# Design review: an antibody Fv against a clostridial eL8/eL30-family protein

The starting design is a 230-residue antibody Fv that sits against a mostly helical face of its target, a ribosomal protein eL8/eL30/eS12/Gadd45 domain-containing protein from Clostridia.

Target, possibly one domain of the full protein: MNNKDKVLSMLGFAQKAGKLVSGESAVKAVYKKGQIYLLILADDFGENRKKFWSHIAAEDNIPVIVVSSKKELGVAVGLSPRALLGITDKQMAIAIEKYMQ

Starting design: VH: QVQLQESGPGLVKPSETLSLTCTVSGGFGSGYLWSWIRQPPGKGLEWIGYISYSGSTKYNPSLKSRVTISVDTSKKQFSLKLSSVTAADTAVYYCARLGFIDHSIALDIWGQGTMVTVSS VL: QSALTQPASVSGSPGQSITISCTGTSSDIGSSIFLSWYQQHPGKAPKFMIYDVSNRPSGVSNRFSGSKSGNTASLTISGLQAEDEADYYCSSLRRFLRTAFGGGTKLTVL

Computed backbone of the complex, before any changes:
């Protein structure tokens, strides 16, 4: 099953359609506003950074997916390598998460 | 309910610029890619490009040098300009919405189309 | 030229089942998750009929079904009716969210 490719394609759509933020500063800012419905972490993001974000998201019942690499995530959203993405649309978040179950 | 309606001149002279507008009622915003597609008489559908609510675009490589798609969020409109037209650009032009449908992505809403003829 | 290949025409009699094929590359069909079908009557806009290979949007008759095997997608129309006479287009979503259409198939109901 090629669920990684489906997730990457949906991340590309979310970025183009204006429902994705990327990078720690932007994600943190939008997260504080309660507008993050799913976090995406690159597998090669630092272990302490993955633990930090996973812990924060768990406290707020925000799902987290660890998938792909910084390079592949960057390509998927048409940017340089990205370690952290946030989905700002609830329906898109549900759809993307479904592929990782 | 979301509806899309194309408008613009039905006749354009060769070498001039074709200019069309799509008016969106019932829900123009982020979360979608607002698309243009055309169909020459008796032929198939050809994707031209899309624009997001914030102005991000992507164009068909075969048309890219001649195409500009723009958005006017206050008027709930997005527009197509195709420069240096020839008879080969005679077609019905459609606007359409690309969006999430459950766990997929598709062109789920189309305008009725407008015929543009390129002729002297 | 279309990267998705459809037969130019198919025909059937009322009440029969017919199938329209759409063949492409592995990236356009085989592993693609964004495969759709559109129906177009003469002089009308395309109508969204199938998404994600086999799902029907609300208001589309269950006489219309979609499937995929390898690099070939299929639209099947059962209980063929006169109003099904139309052109049918398959579509997939390419890299950078660019839409690809098949060349279209004219369905004639005899």
């Amino acid at each position: 099953m090629n669920n990684k490719d489906k997730v990457l394609s949906m991340l590309g759509f979310a970025q183009k359609a204006g429902k994705l933020v990327s990078g720690e500063s932007a994600v943190k800012a939008v997260y504080k506003k309660g507008q993050i419905y799913l976090l995406i972490l690159a597998d090669d993001f630092g272990e302490n950074r993955k633990k930090f974000w996973s812990h924060i998201a768990a406290e707020d019942n925000i799902p987290v997916i660890v998938v792909s690499s910084k390079k592949e995530l960057g390509v998927a959203v048409g940017l340089s390598p990205r370690a952290l993405l946030g989905i700002t649309d609830k329906q898109m978040a549900i759809a993307i998460e479904k592929y990782m179950q | 309910q979301v509806q899309l309606q194309e408008s613009g001149p039905g006749l354009v002279k060769p070498s001039e610029t074709l200019s069309l507008t799509c008016t969106v009622s019932g829900g123009f915003g982020s979360g979608y890619l607002w698309s243009w597609i055309r169909q020459p008489p008796g032929k198939g559908l050809e994707w031209i490009g899309y624009i997001s609510y914030s102005g991000s675009t992507k164009y068909n490589p075969s048309l890219k040098s001649r195409v500009t798609i723009s958005v006017d969020t206050s008027k709930k409109q997005f527009s197509l300009k195709l420069s240096s037209v020839t008879a080969a650009d005679t077609a019905v032009y459609y606007c359409a919405r690309l969006g999430f449908i459950d766990h997929s992505i598709a062109l789920d809403i189309w305008g009725q189309g407008t015929m543009v003829t390129v002729s002297s | 030229q279309s990267a998705l290949t459809q037969p130019a025409s198919v025909s059937g009699s009322p009440g029969q089942s017919i199938t329209i094929s759409c063949t492409g590359t592995s990236s356009d069909i085989g592993s693609s998750i964004f495969l759709s079908w559109y129906q177009q009557h003469p002089g009308k806009a395309p109508k969204f009929m199938i998404y994600d290979v086999s799902n029907r949007p609300s208001g589309v008759s269950n006489r219309f079904s979609g499937s995929k095997s390898g690099n070939t997608a299929s639209l099947t129309i059962s209980g063929l009716q006169a109003e099904d006479e139309a052109d049918y287009y398959c579509s997939s979503l390419r890299r950078f969210l660019r839409t690809a259409f098949g060349g279209g198939t004219k369905l004639t109901v005899l």

Binder residues carry H: for the heavy chain or L: for the light chain, and target residues have no prefix. Numbering runs sequentially along each chain. All structures here are modelled, and every effect on binding is a computational judgement of the interface, not a measurement.

CDR-H3 lies across target residues Met10, Phe13, Met92, Ala95 and Tyr99. CDR-H1, CDR-H2 and CDR-L3 gather around the stretch from Phe13 to Ala17, while CDR-L1 meets Lys6, Ser9 and Met10. Each candidate makes one swap in the parent, meaning the best design so far.

## 1. H:Phe100 to Gly

H:Phe100, in CDR-H3, rests against Met10, Phe13, Met92 and Ala95. With Gly here, the candidate is predicted to be a far weaker binder than the parent. It has no reliable placement on the target. The swap probably empties a hydrophobic patch that the ring covers, and it may also loosen the loop.

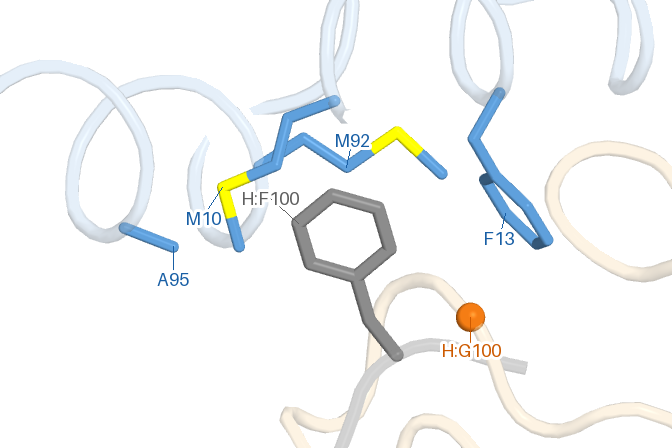
H:Phe100 to Gly, overlaid on the parent's pose, with the old side chain in gray, the new residue in orange and target Met10, Phe13, Met92 and Ala95 in blue. These views use one predicted model apiece and draw its polar contacts as dashes; the text counts only contacts that most of the models share.

## 2. H:Ile105 to Trp

H:Ile105, also in CDR-H3, leans on Phe13. The swap to Trp sharply lowers predicted affinity. The modelled complex is too uncertain to yield contacts, but a large, flat indole is plausibly the wrong shape for the space Ile fills.

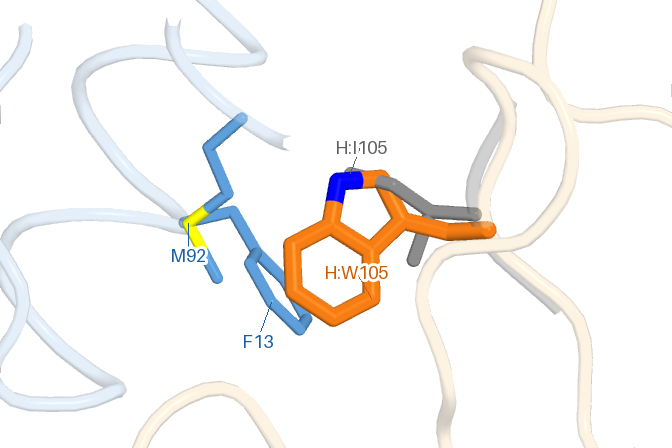
H:Ile105 to Trp, overlaid on the parent's pose beside target Phe13 and Met92.

## 3. H:Ser56 to Gly

H:Ser56, in CDR-H2, hydrogen-bonds to Lys16. Introducing Gly greatly decreases the expected affinity for the target, and the binder's position becomes uncertain. Losing the hydroxyl likely costs Lys16 a polar partner, though added backbone flexibility could contribute too.

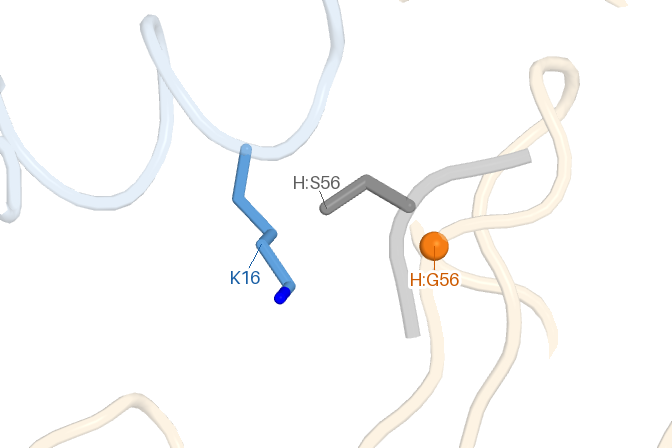
H:Ser56 to Gly, shown with target Lys16.

## 4. H:Tyr50 to Arg

H:Tyr50, in CDR-H2, only grazes Lys16. With Arg, the candidate likely ranks far below the parent as a binder. No dependable binding arrangement emerges. The ring may shape the surroundings of Lys16 more than its light contact suggests, and Arg also brings a positive charge near that lysine.

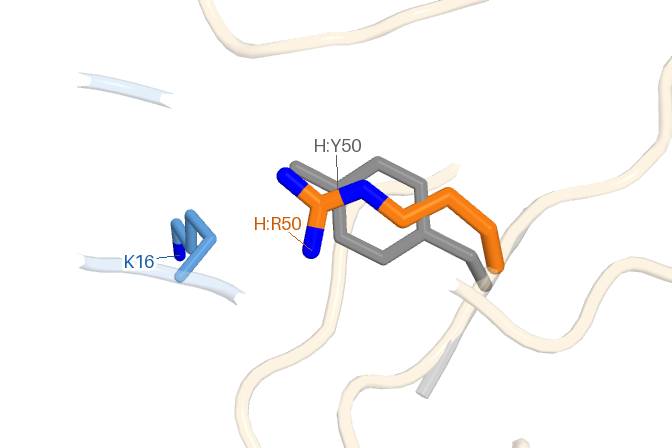
H:Tyr50 to Arg, overlaid on the parent's pose near target Lys16.

## 5. H:Ile105 to Leu

This swap replaces the Ile that meets Phe13 with its isomer, Leu. The resulting variant is modelled as a much weaker binder, with no trustworthy docking position. Since Leu and Trp both fare badly, hydrophobicity alone seems insufficient. The position may need Ile's beta-branched shape.

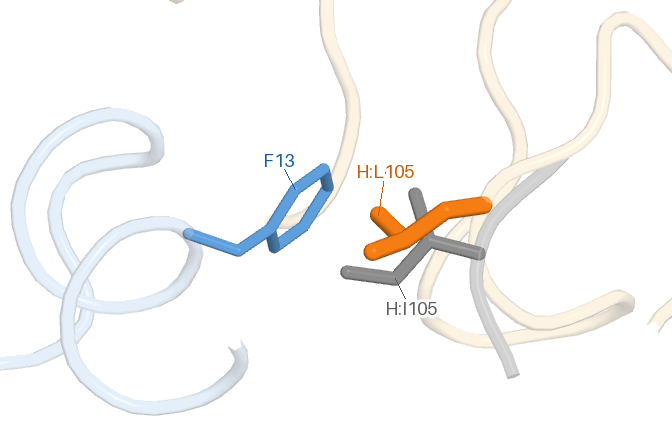
H:Ile105 to Leu, overlaid on the parent's pose next to target Phe13.

## 6. H:His103 to Thr

H:His103, in CDR-H3, contacts Ala95 and Tyr99 and makes a backbone hydrogen bond to Tyr99. Changing it to Thr raises predicted affinity, and this candidate becomes the parent.

Thr keeps those interactions and also reaches Lys98. Elsewhere, H:Asp102 forms a salt bridge with Lys98, and H:Thr57 gains a backbone hydrogen bond to Lys16. L:Ile33 lets go of Lys6, and L:Phe34 of Ser9. The smaller side chain may let the heavy chain settle more snugly against the target.

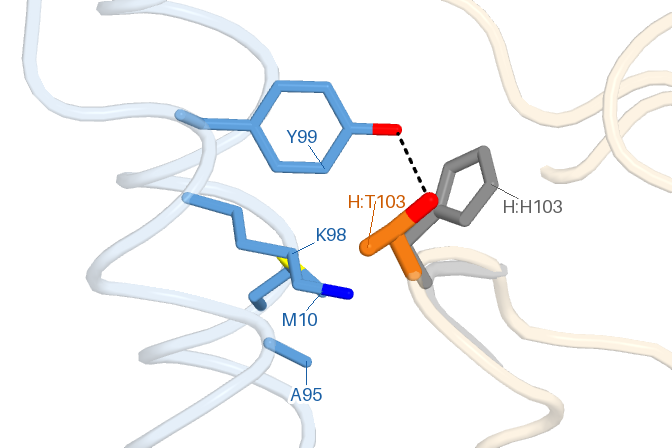
H:His103 to Thr, among target Met10, Ala95, Lys98 and Tyr99.

## 7. H:Lys58 to Asp

H:Lys58, in CDR-H2, has no lasting contact with the target. Introducing Asp greatly increases computed affinity, so the swap is carried forward alongside H:Thr103.

Asp makes no consistent contact either, and the salt bridge between H:Asp102 and Lys98 disappears, so contacts do not explain the gain. Longer-range electrostatics might: the target face is rich in lysine, and the swap turns a repelling charge into an attracting one.

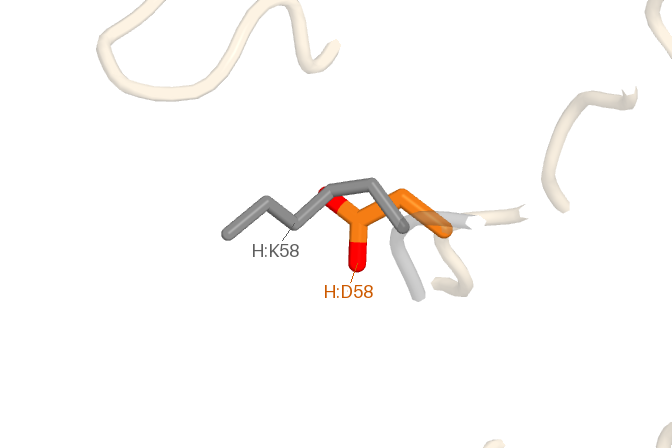
H:Lys58 to Asp, with no target residue close enough to draw.

## 8. L:Phe34 to Asn

In the new parent, L:Phe34 of CDR-L1 lies against Lys6 and Met10. With Asn, the candidate is expected to rank below the parent.

Asn only brushes Ser9, and H:Ile105 loses Met10. L:Ile33 picks up Met1, and both it and H:Thr103 gain backbone hydrogen bonds to Lys6. These apparently do not compensate for the nonpolar cover that the ring gives Met10.

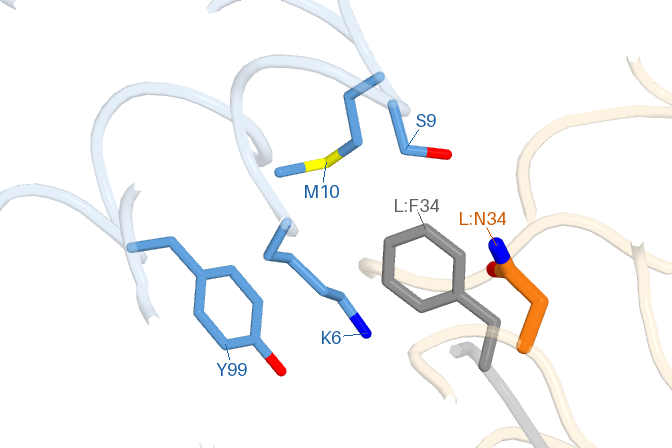
L:Phe34 to Asn, with target Lys6, Ser9, Met10 and Tyr99.

## 9. L:Ile33 to Leu

L:Ile33, in CDR-L1, touches Ser9. The Leu variant is predicted to be about as effective a binder as the parent, and it is not adopted. Leu contacts Asp5 and Lys6 instead. This spot seems open enough for one modest contact to stand in for another.

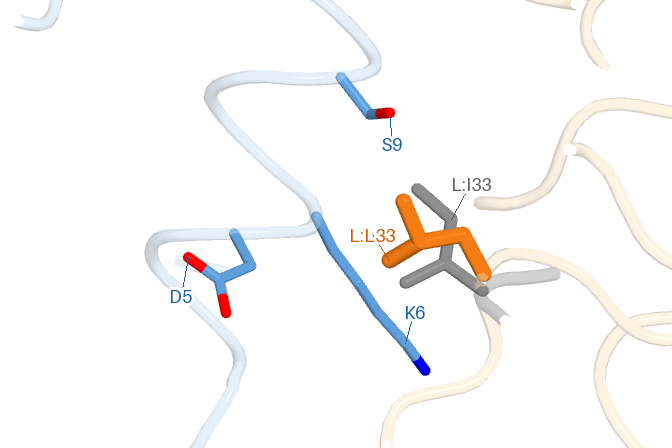
L:Ile33 to Leu, beside target Asp5, Lys6 and Ser9.

## 10. H:Ser104 to Arg

H:Ser104, in CDR-H3, makes no regular target contact. Replacing it with Arg lowers modelled affinity by a wide margin. Arg just skims Tyr99, while H:Leu33 loses Ala17. The extra bulk may disturb the loop, and a positive charge probably suits this lysine-rich face poorly.

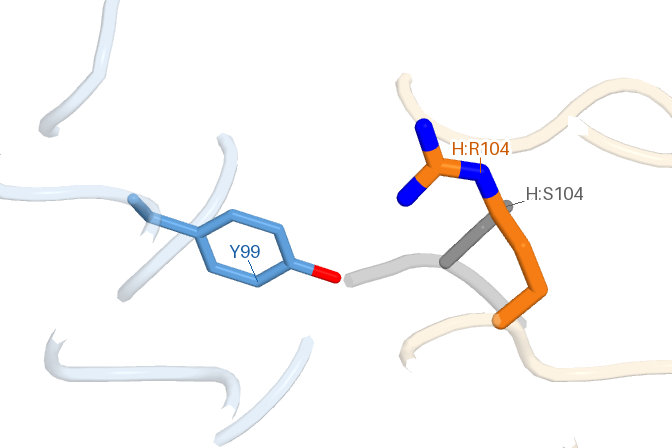
H:Ser104 to Arg, near target Tyr99.

## 11. H:Thr103 to Val

The parent's H:Thr103 nestles against Ala95, Lys98 and Tyr99. Introducing Val, which has a methyl in place of the hydroxyl, decreases predicted affinity.

Val keeps these neighbours and makes a backbone hydrogen bond to Tyr99, which the current parent lacks. L:Phe34 gains Ser9, but H:Ile105 loses Met10. The contacts give no clear explanation, though a partly polar side chain may suit this site better than a wholly nonpolar one.

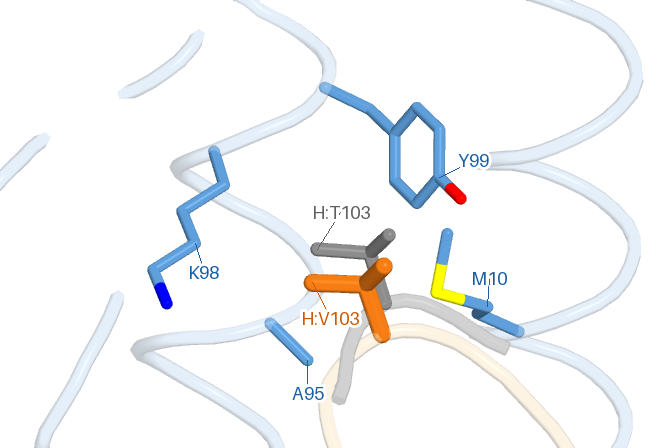
H:Thr103 to Val, among target Met10, Ala95, Lys98 and Tyr99.

## 12. H:Gly99 to Leu

H:Gly99, in CDR-H3, has only glancing contact with Phe13. With Leu, the candidate likely ranks far below the parent as a binder. Leu engages Phe13 no better, while H:Leu33 loses Ala17 and H:Ile105 loses Met10. Gly may allow a backbone shape or close approach that a bulky side chain prevents.

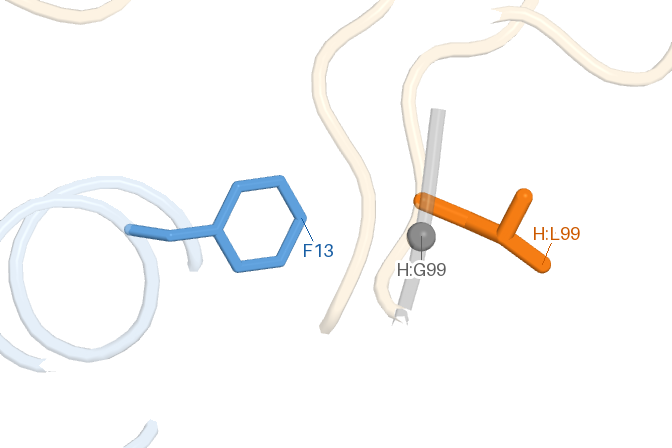
H:Gly99 to Leu, next to target Phe13.

## 13. H:Leu98 to Val

H:Leu98, in CDR-H3, presses against Phe13. The Val variant is computed to be a far weaker binder than the parent.

Val hardly reaches Phe13, and the losses spread: H:Leu33 from Ala17, H:Tyr50 from Lys16 and L:Phe34 from Met10. The shorter side chain probably leaves a gap beside Phe13 that unsettles the neighbouring loops.

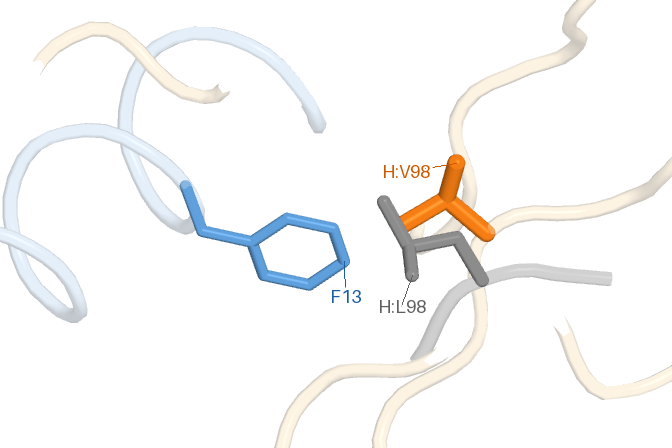
H:Leu98 to Val, shown with target Phe13.

## 14. H:Leu33 to Phe

H:Leu33, in CDR-H1, fits among Phe13, Lys16 and Ala17. Swapping it for Phe causes a steep drop in expected affinity. The binder can no longer be placed with confidence. A rigid ring may be too large for a space that Leu already fills.

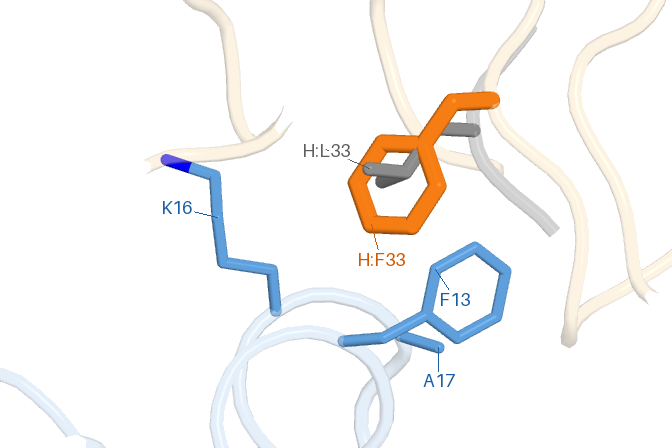
H:Leu33 to Phe, with target Phe13, Lys16 and Ala17.

## 15. H:Tyr50 to Asp

In the current parent, H:Tyr50 sits firmly against Lys16. Introducing Asp decreases modelled affinity for the target.

Asp50 makes only faint contact with Lys16. H:Asp58 gains a salt bridge to that lysine, but H:Ser56 loses its hydrogen bond to it. H:Phe100 trades Phe13 for Gln91, H:Leu33 loses Ala17, and L:Phe34 gains Ser9. With both Arg and Asp unfavourable, the likely need is a ring alongside the lysine's chain, which neither charge replaces.

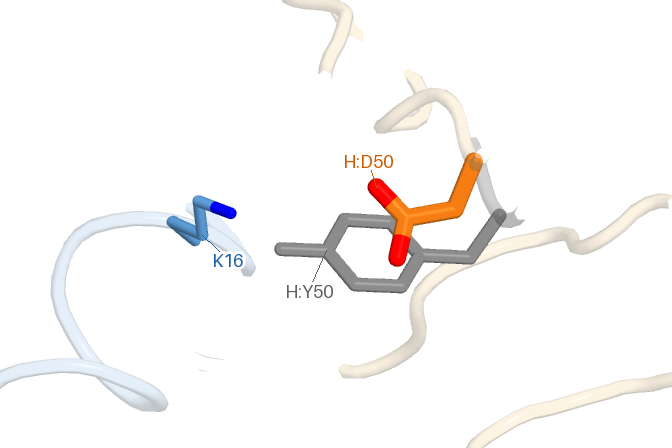
H:Tyr50 to Asp, beside target Lys16.

## 16. H:Ser104 to Thr

This swap adds a methyl group to H:Ser104, which has no persistent target contact. With Thr, the candidate is predicted to rank below the parent. Thr also stays clear of the target, and H:Leu33 again loses Ala17. Together with the larger drop for Arg, this suggests that the loop has little room here.

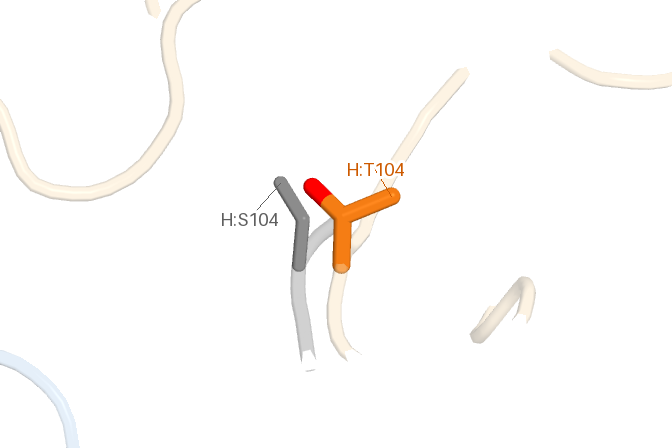
H:Ser104 to Thr, with no target residue near enough to show.

## 17. L:Asp52 to Leu

L:Asp52, in CDR-L2, forms a salt bridge with Lys6. The Leu variant is expected to be a much weaker binder than the parent. Leu finds no stable partner on the target, while L:Phe34 loses Met10 and H:Leu33 loses Ala17. The charge pair probably helps anchor the light chain.

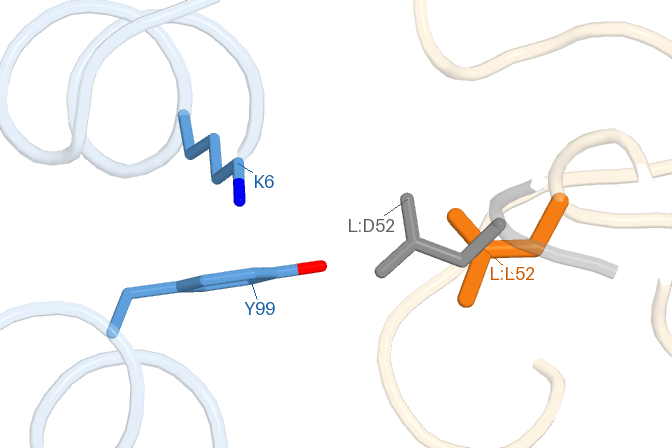
L:Asp52 to Leu, with target Lys6 and Tyr99.

## 18. H:Thr57 to Pro

H:Thr57, in CDR-H2, makes a backbone hydrogen bond to Lys16. Changing it to Pro leaves predicted affinity essentially unchanged, and the parent is kept. Pro loses the bond and only grazes Lys16. Either that bond contributes little, or Pro's rigidity offsets its loss.

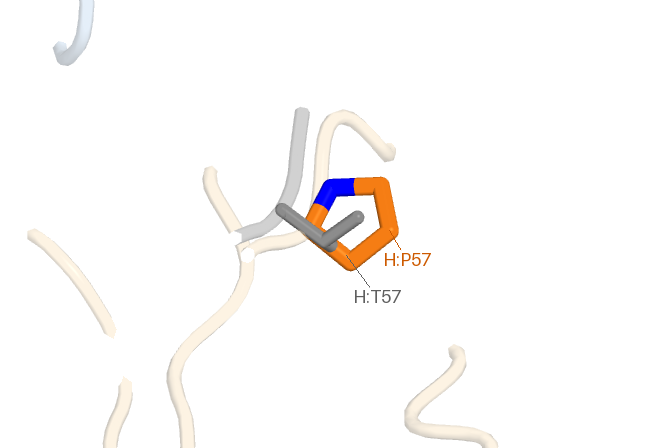
H:Thr57 to Pro, with no target residue drawn.

## The resulting design

The best design is candidate 7, which carries H:His103 to Thr and H:Lys58 to Asp. It is predicted to bind far better than the starting design, and its interface is modelled with confidence.

Final sequences: VH: QVQLQESGPGLVKPSETLSLTCTVSGGFGSGYLWSWIRQPPGKGLEWIGYISYSGSTDYNPSLKSRVTISVDTSKKQFSLKLSSVTAADTAVYYCARLGFIDTSIALDIWGQGTMVTVSS VL: QSALTQPASVSGSPGQSITISCTGTSSDIGSSIFLSWYQQHPGKAPKFMIYDVSNRPSGVSNRFSGSKSGNTASLTISGLQAEDEADYYCSSLRRFLRTAFGGGTKLTVL

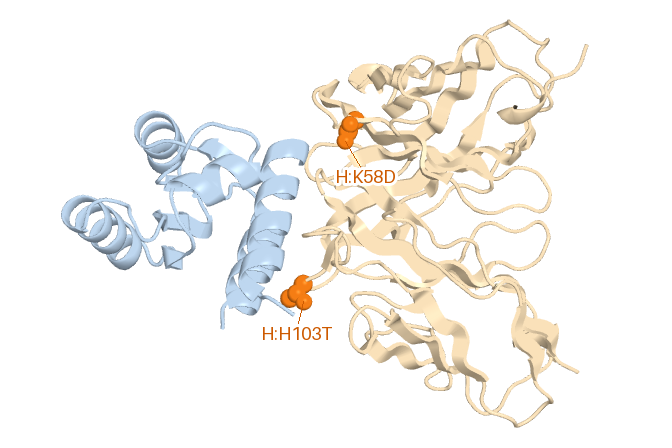
The whole final complex, with the target in pale blue, the binder in pale orange and the side chains that differ from the start as orange spheres.

## What this target wants from a binder

The predictions favor a closely fitted hydrophobic core around target Phe13 and Met10. H:Phe100 supplies a ring that also spans Met92 and Ala95, and L:Phe34 adds another over Met10. H:Leu33, H:Leu98 and H:Ile105 surround Phe13, where shape appears to matter as much as hydrophobicity. L:Leu97 joins them, although it is untested.

Around that core, the models favor partners for the target's lysines: the H:Tyr50 ring and H:Ser56 hydroxyl for Lys16, and the L:Asp52 carboxylate for Lys6. They strongly prefer Asp to Lys at H:58, even without direct contact. At H:103, small, polar Thr is the best of the residues tried against Ala95, Lys98 and Tyr99. There is some freedom at L:33, which accepts Leu, and at H:57, which accepts Pro.

The predictions argue against resizing or reshaping the core side chains, enlarging H:Gly99 or H:Ser104, and adding positive charge near this face. They also discourage giving up a well-seated ring for a polar or charged group, even when new hydrogen bonds or a salt bridge appear elsewhere.